# Side-chain replacements in a nanobody against an acidobacterial protein

The target is a carboxypeptidase regulatory-like domain-containing protein from unclassified Acidobacteriota, possibly just one domain of it: MFSQPRPLLGQARPLLAQARNDPYVRYPAPPKSQAAIKNLVGEVVSSQGAKLAQAVVHLKDKKTLEVKTRIADAEGKYVFKGLDRDADYEVHAEYQGASSPNKNVSHFDDRDEIYLVLEIPSK

The starting binder was a 114-residue nanobody (VHH): DVQLQESGGGLVQAGGSLRLSCAASGSISSFALLGWWRQAPGKEREFVARILDDGSTKLADSVKGRFTISIDSAENTLALQMNRLKPEDTAVYYCFALRYRSYWGQGTQVTVSS

Predicted starting complex, target first:
């Protein structure tokens, strides 16, 4: 994500008026028909599909940089309730020194419950 | 990275129809959400329609009953069928895809004359 603030002194934002997609503009999500709590639910698994209990799941709000943490249960499951529907998040898991790739929870995704499997890669 | 390319825009009289297509590099089935947004001159970009990876769709109230969003698996494209077009549908239409991040096409102009 290019996170440059307002244009630097002496530099116009030449692409804003000419470019149709502006990386500094946060475009709106699909509308919600009713107020709903947004939840992230999922599993942490090995590359062979084994459920990884005790994996540590990190959810990062990409704007505030706040991180929430959950520990996967005996079935490898994790839950984050009450996400801000206007926020973007990154989520990944750690297990015995290995990390899953990051996955995004986008404000564009208008589902009330998002299900994401986090896979810890084999060596 | 993902490349999105819109086609099918143009000039049409009110009451007419257009079909927009969006070709994606890579498999169209790999995205959690595909959709169309539009932006008229001097206005903010607004939602038009989206389809989820489970096939469920949502359309903006202003286009419900006139527009249909679909995936053409054989052509690997996202489509927007626009019927009974009105002058207020005039805008640049952007293809959108969501995977590990958001991706936008460059847009295609739709102009509806009265």

The site was mostly loop, taking in the target's Arg20, Asn21, Tyr27 to Pro31, and a stretch from Asn102 to Arg111. The nanobody's framework lay against the first two segments and reached the target's Phe108. CDR3 ran along the target from Asn104 to Asp109, while CDR2 met its Pro30, Pro31, Asp110 and Arg111.

All structures and binding outcomes here are computed predictions, not assay measurements. Residues are numbered sequentially along each chain, without an antibody numbering scheme. Each replacement was made in the binder, on the current lead, which at first was the starting design.

## Trial 1: F96Y

The binder's Phe96, in CDR3, packed against the target's Phe108. The F96Y mutant was predicted to bind far less avidly than the current lead. No reliable pose emerged, so its contacts are unknown. Tyrosine adds only a hydroxyl, which may have lacked room or a hydrogen-bond partner in this nonpolar spot.

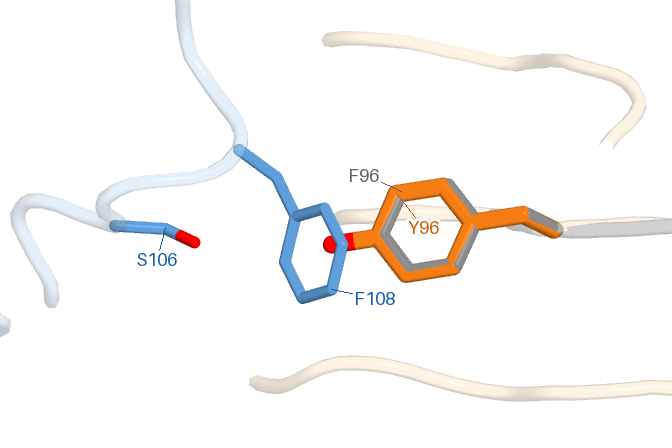
F96Y laid onto the lead's pose near the target's Ser106 and Phe108, with the old side chain gray, the new one orange and target residues blue. In every panel, a dashed line is a polar contact in that particular model; the description keeps to bonds found in a majority of the models.

## Trial 2: R50Y

Arg50, in the binder's CDR2, rested on the target's Pro30 and formed a salt bridge with its Asp110. Carrying R50Y, the binder was severely impaired in predicted binding. The model could not place it with confidence. Tyrosine can stack on proline, but it probably could not stand in for arginine's charged tip beside the aspartate.

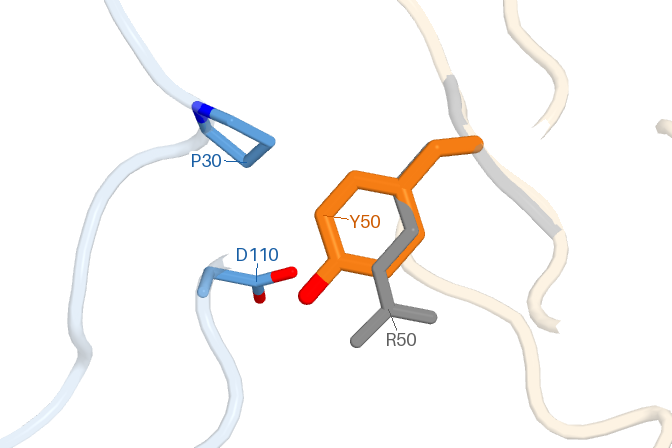
R50Y overlaid on the lead's pose, with the target's Pro30 and Asp110.

## Trial 3: F96V

This replacement put valine where the binder's phenyl ring met the target's Phe108. The F96V change sharply decreased computed affinity and left no trustworthy pose. Valine is hydrophobic but short and branched, so it likely could not fill the ring's space. Greasiness alone did not seem to be enough.

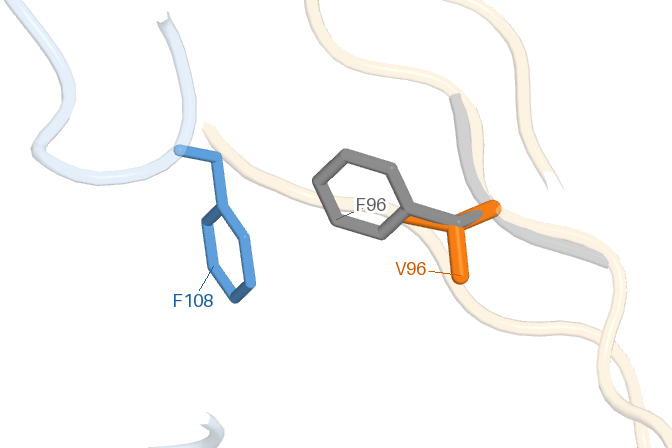
F96V superimposed on the lead's pose beside the target's Phe108.

## Trial 4: L33N

The binder's Leu33, in CDR1, only grazed the target's Phe108, Asp109 and Asp110. With L33N in place, the binder appeared to underperform the current lead badly in the prediction, and its placement was uncertain. Such light contacts do not explain the result. Leucine may have supported neighbouring binder side chains in a way that a polar amide could not.

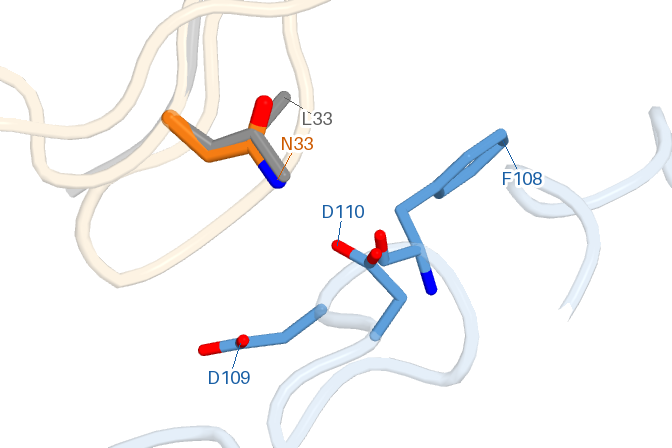
L33N laid onto the lead's pose, with the target's Phe108, Asp109 and Asp110.

## Trial 5: L98K

Leu98, in the binder's CDR3, nestled against the target's Ser106, Phe108 and Asp109. L98K greatly weakened predicted affinity, with no dependable pose to inspect. A lysine near an aspartate looks attractive on paper, but this position also covered an aromatic ring. Losing leucine's compact nonpolar shape may have cost more than any charge pairing returned.

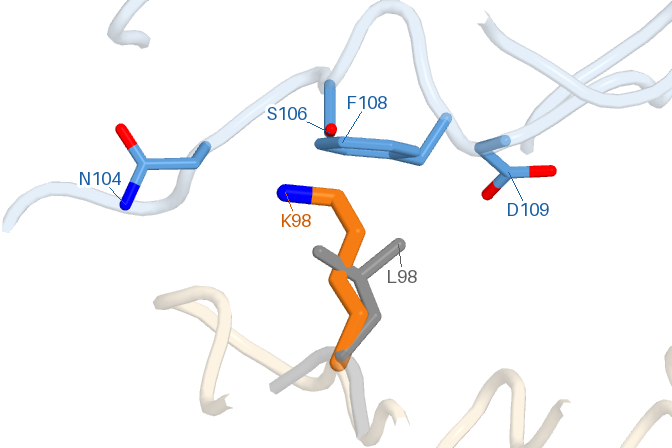
L98K overlaid on the lead's pose among the target's Asn104, Ser106, Phe108 and Asp109.

## Trial 6: F96S

Here serine replaced the binder's Phe96, the ring touching the target's Phe108. The F96S mutant was expected to bind much less avidly than the current lead, and it could not be positioned reliably. Serine probably left a gap lined by a polar group. Taken with tyrosine and valine, this suggested a need for both phenylalanine's size and its nonpolar character.

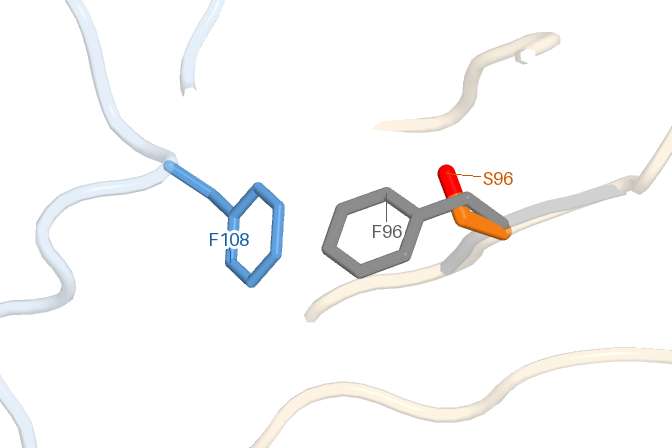
F96S superimposed on the lead's pose next to the target's Phe108.

## Trial 7: L98Y

Tyrosine was tried in place of the binder's Leu98, which touched the target's Ser106, Phe108 and Asp109. Carrying L98Y, the binder was heavily impaired in modelled binding.

Tyr98 hydrogen-bonded to the target backbone at Asn104 and Ser106 and still packed on Ser106 and Asp109, but no longer on Phe108. The binder's Ser102 also left that ring, and its Asp53 lost a salt bridge to the target's Arg111. The new hydrogen bonds apparently did not make up for leucine's fit against Phe108.

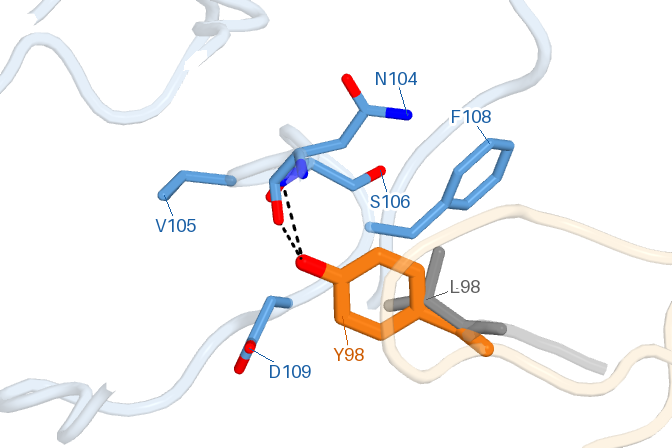
L98Y with the target's Asn104, Val105, Ser106, Phe108 and Asp109.

## Trial 8: L52Y

The binder's Leu52, in CDR2, lay against the target's Arg111. The L52Y change steeply decreased predicted affinity, and no convincing pose was found. Aromatic rings often pair well with arginine, but this one may have been too bulky for the space leucine occupied.

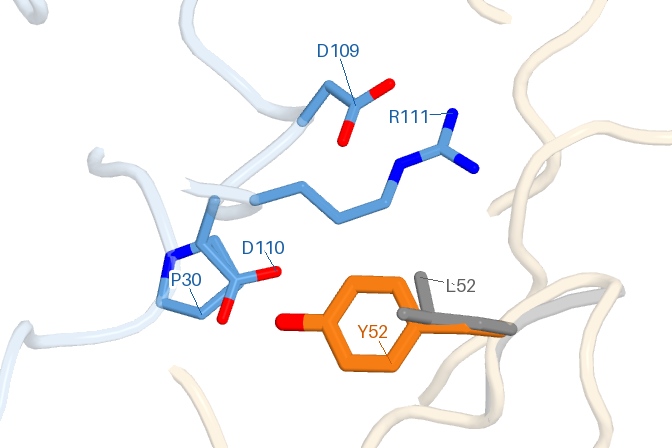
L52Y laid onto the lead's pose, with the target's Pro30, Asp109, Asp110 and Arg111.

## Trial 9: R50H

Histidine replaced the binder's Arg50, the partner of the target's Pro30 and Asp110. With R50H in place, the binder appeared to fall far short of the current lead in computed binding. Its pose was unresolved. Histidine is shorter than arginine and mostly uncharged at neutral pH, so it probably reproduced neither the reach nor the salt bridge.

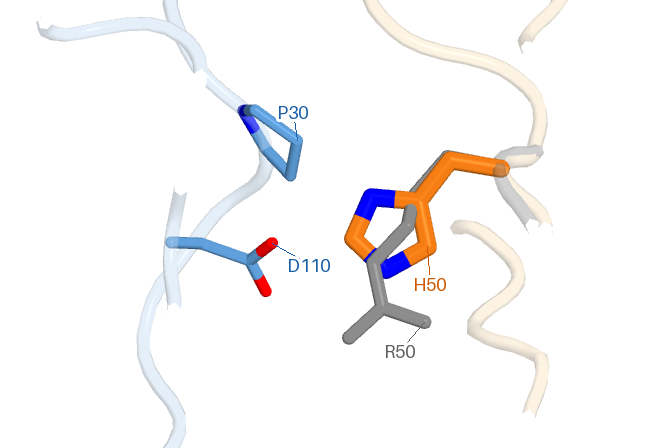
R50H overlaid on the lead's pose near the target's Pro30 and Asp110.

## Trial 10: R101N

Arg101, in the binder's CDR3, only brushed the target's Asn104. R101N improved predicted affinity, and the variant became the current lead.

Asn101 touched the target's Asn104 just as lightly. Next door, the binder's Tyr100 gained packing on the target's Lys103, while the binder's Asp53 lost its salt bridge to the target's Arg111. A small neutral amide may have let CDR3 settle more comfortably, though the direct contacts say little.

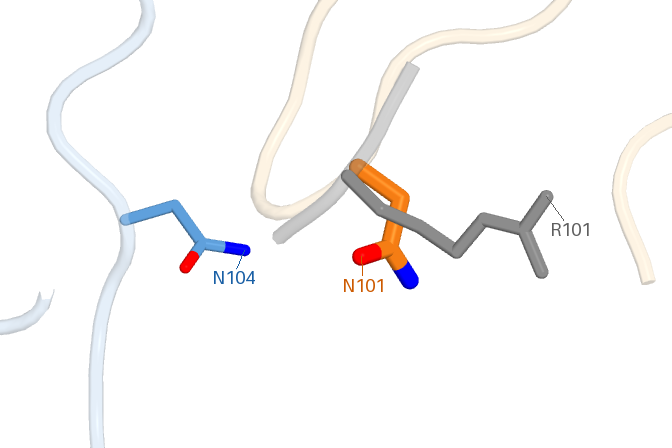
R101N beside the target's Asn104.

## Trial 11: N101V

The binder's new Asn101, in slight contact with the target's Asn104, was changed to valine. The N101V mutant was predicted to bind far less avidly than the current lead, so asparagine stayed.

Valine also just skimmed the target's Asn104, leaving no contact change to explain the drop. Asparagine tolerates turn conformations that beta-branched valine resists, so loop shape is one possible reason.

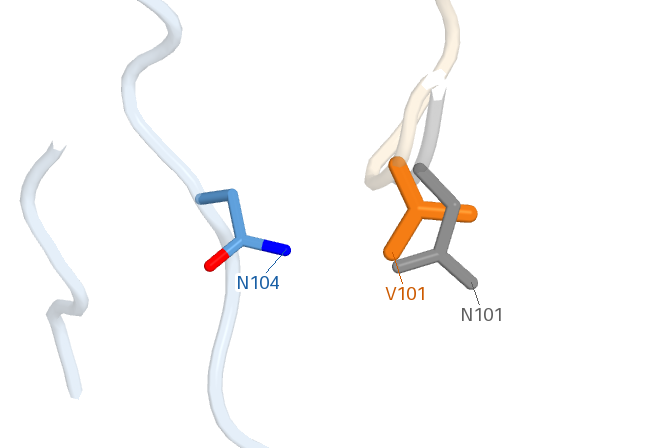
N101V next to the target's Asn104.

## Trial 12: A32I

Ala32, in the binder's CDR1, made only glancing contact with the target's Arg111. Carrying A32I, the binder was improved in computed binding, and this replacement joined R101N in the current lead.

Ile32 lightly touched the target's Asp109 as well as Arg111. The larger side chain may have filled spare room at the rim of the interface, but contacts this faint make that a tentative explanation.

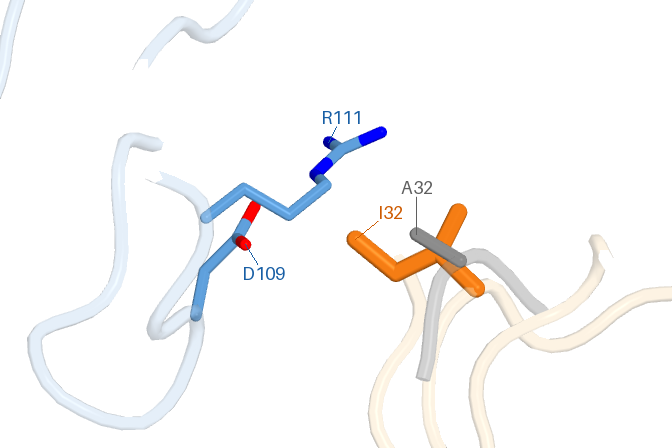
A32I with the target's Asp109 and Arg111.

## Trial 13: Y100N

The binder's Tyr100, in CDR3, packed on the target's Lys103 and used its backbone to hydrogen-bond to the target's Asn104. The Y100N change increased predicted affinity and was carried forward alongside R101N and A32I.

Asn100 kept that bond and added another, to the backbone of the target's Asn104. The Lys103 packing disappeared, as did the contact between the binder's Ser102 and the target's Phe108. A strand's exposed backbone offers polar partners, which likely suited a short amide better than a large ring.

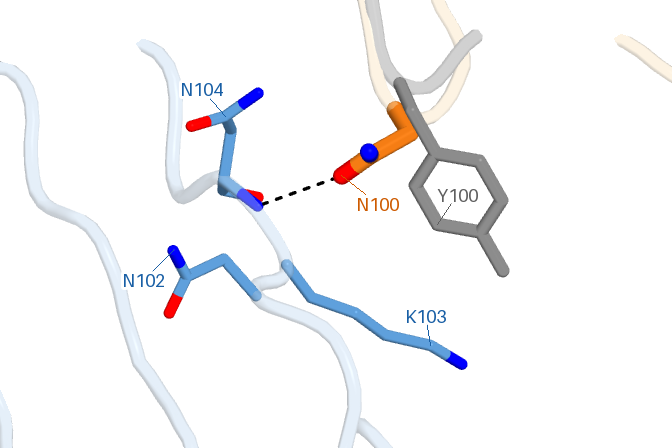
Y100N alongside the target's Asn102, Lys103 and Asn104.

## Trial 14: R50K

Lysine replaced the binder's Arg50, which still contacted the target's Pro30 and Asp110. With R50K in place, the binder appeared to trail the current lead by a wide margin in the prediction, so arginine was retained.

Lys50 preserved both contacts, and the binder's Asp53 regained its salt bridge to the target's Arg111. However, the binder's Arg45, Trp104 and Gly105 all lost hold of the target's Asn21, with Trp104 now touching the target's Arg20. Charge alone was seemingly insufficient. Arginine's broad, flat tip may have helped set the angle of the whole nanobody, something lysine, histidine and tyrosine could not copy.

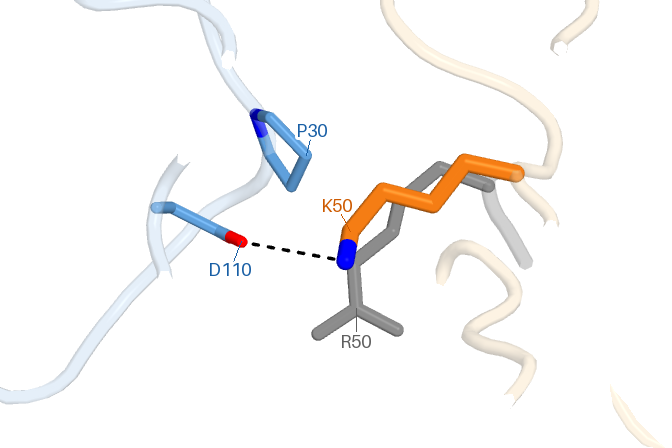
R50K with the target's Pro30 and Asp110.

## Trial 15: L52I

The binder's Leu52, resting on the target's Arg111, was swapped for its isomer. L52I left predicted affinity about as it was, and the current lead kept leucine.

Ile52 still packed on the target's Arg111, which also gained packing from the binder's Ile32 and a salt bridge from its Asp53. These extras brought no clear benefit. Considering the tyrosine result too, this position seemed to want a medium aliphatic side chain, with some freedom in branching.

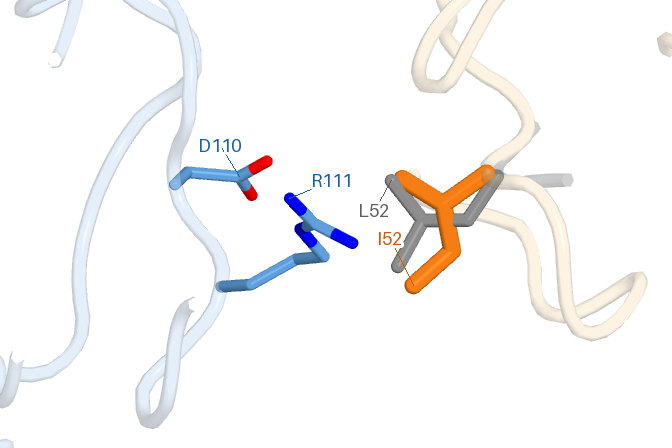
L52I near the target's Asp110 and Arg111.

## Trial 16: N100L

The binder's Asn100 made two hydrogen bonds with the target's Asn104. The N100L mutant was expected to bind less avidly than the current lead and was not kept.

Leu100 retained the bond from its own backbone but lost the one to the target's backbone. The binder's Asn101, which in the current lead now hydrogen-bonded to the target's Asn104, lost that bond too, while the binder's Ser102 returned to the target's Phe108. Leucine resembles asparagine in size, so the missing polar group is the likely cause.

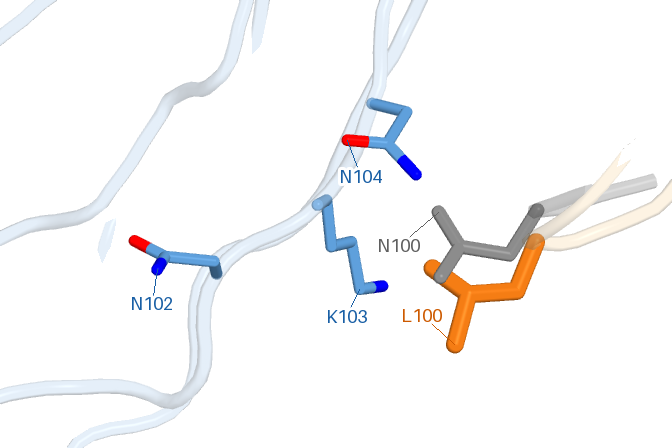
N100L with the target's Asn102, Lys103 and Asn104.

## Trial 17: N100I

Isoleucine was tried at the binder's Asn100, again replacing both its amide and its fit against the target's Asn104. Carrying N100I, the binder was impaired in predicted binding, and the current lead stood.

The contacts changed as they had with leucine: one backbone bond survived, the second bond and Asn101's bond were lost, and the binder's Ser102 regained the target's Phe108. Two differently shaped hydrophobes giving the same pattern supports the idea that hydrogen bonding mattered here.

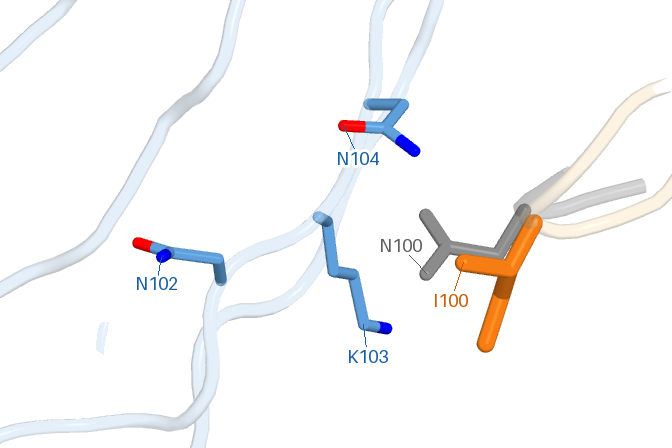
N100I beside the target's Asn102, Lys103 and Asn104.

## What this target wants from a binder

The best design combined A32I, Y100N and R101N. It was predicted to bind far better than the starting nanobody, with a confidently modelled interface.

Final sequence: DVQLQESGGGLVQAGGSLRLSCAASGSISSFILLGWWRQAPGKEREFVARILDDGSTKLADSVKGRFTISIDSAENTLALQMNRLKPEDTAVYYCFALRNNSYWGQGTQVTVSS

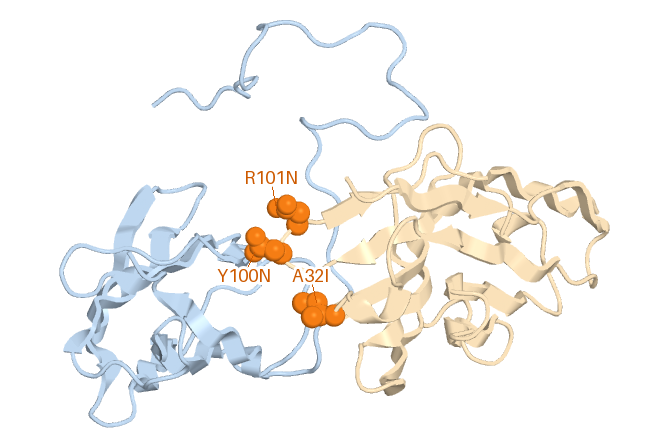
The final complex, with the target pale blue, the binder pale orange and the side chains that differ from the start as orange spheres.

The predictions favor close nonpolar packing around the target's Phe108, supplied by the binder's Phe96 and Leu98 together with framework Trp37 and Trp104. They also favor keeping Leu33 nearby, despite its light contacts.

At the target's Pro30 and Asp110, they favor arginine specifically at binder position 50. Beside the target's Arg111, leucine or isoleucine suits binder position 52, and isoleucine is preferred to alanine at 32. Along the strand at the target's Asn104, small neutral amides are favored at binder positions 100 and 101.

The rest of the modelled interface was never varied. The binder's Lys58 pairs with the target's Asp110 and Pro31, its Phe47 covers both prolines, and its Arg45, Tyr94, Trp104 and Gly105 surround the target's Asn21.

In the binder, the predictions argue against tyrosine, valine or serine at 96, lysine or tyrosine at 98, asparagine at 33, tyrosine at 52, any tested substitute at 50, and the hydrophobes tried at 100 and 101. They also give no reason to chase the salt bridge between the binder's Asp53 and the target's Arg111, which the best design did without.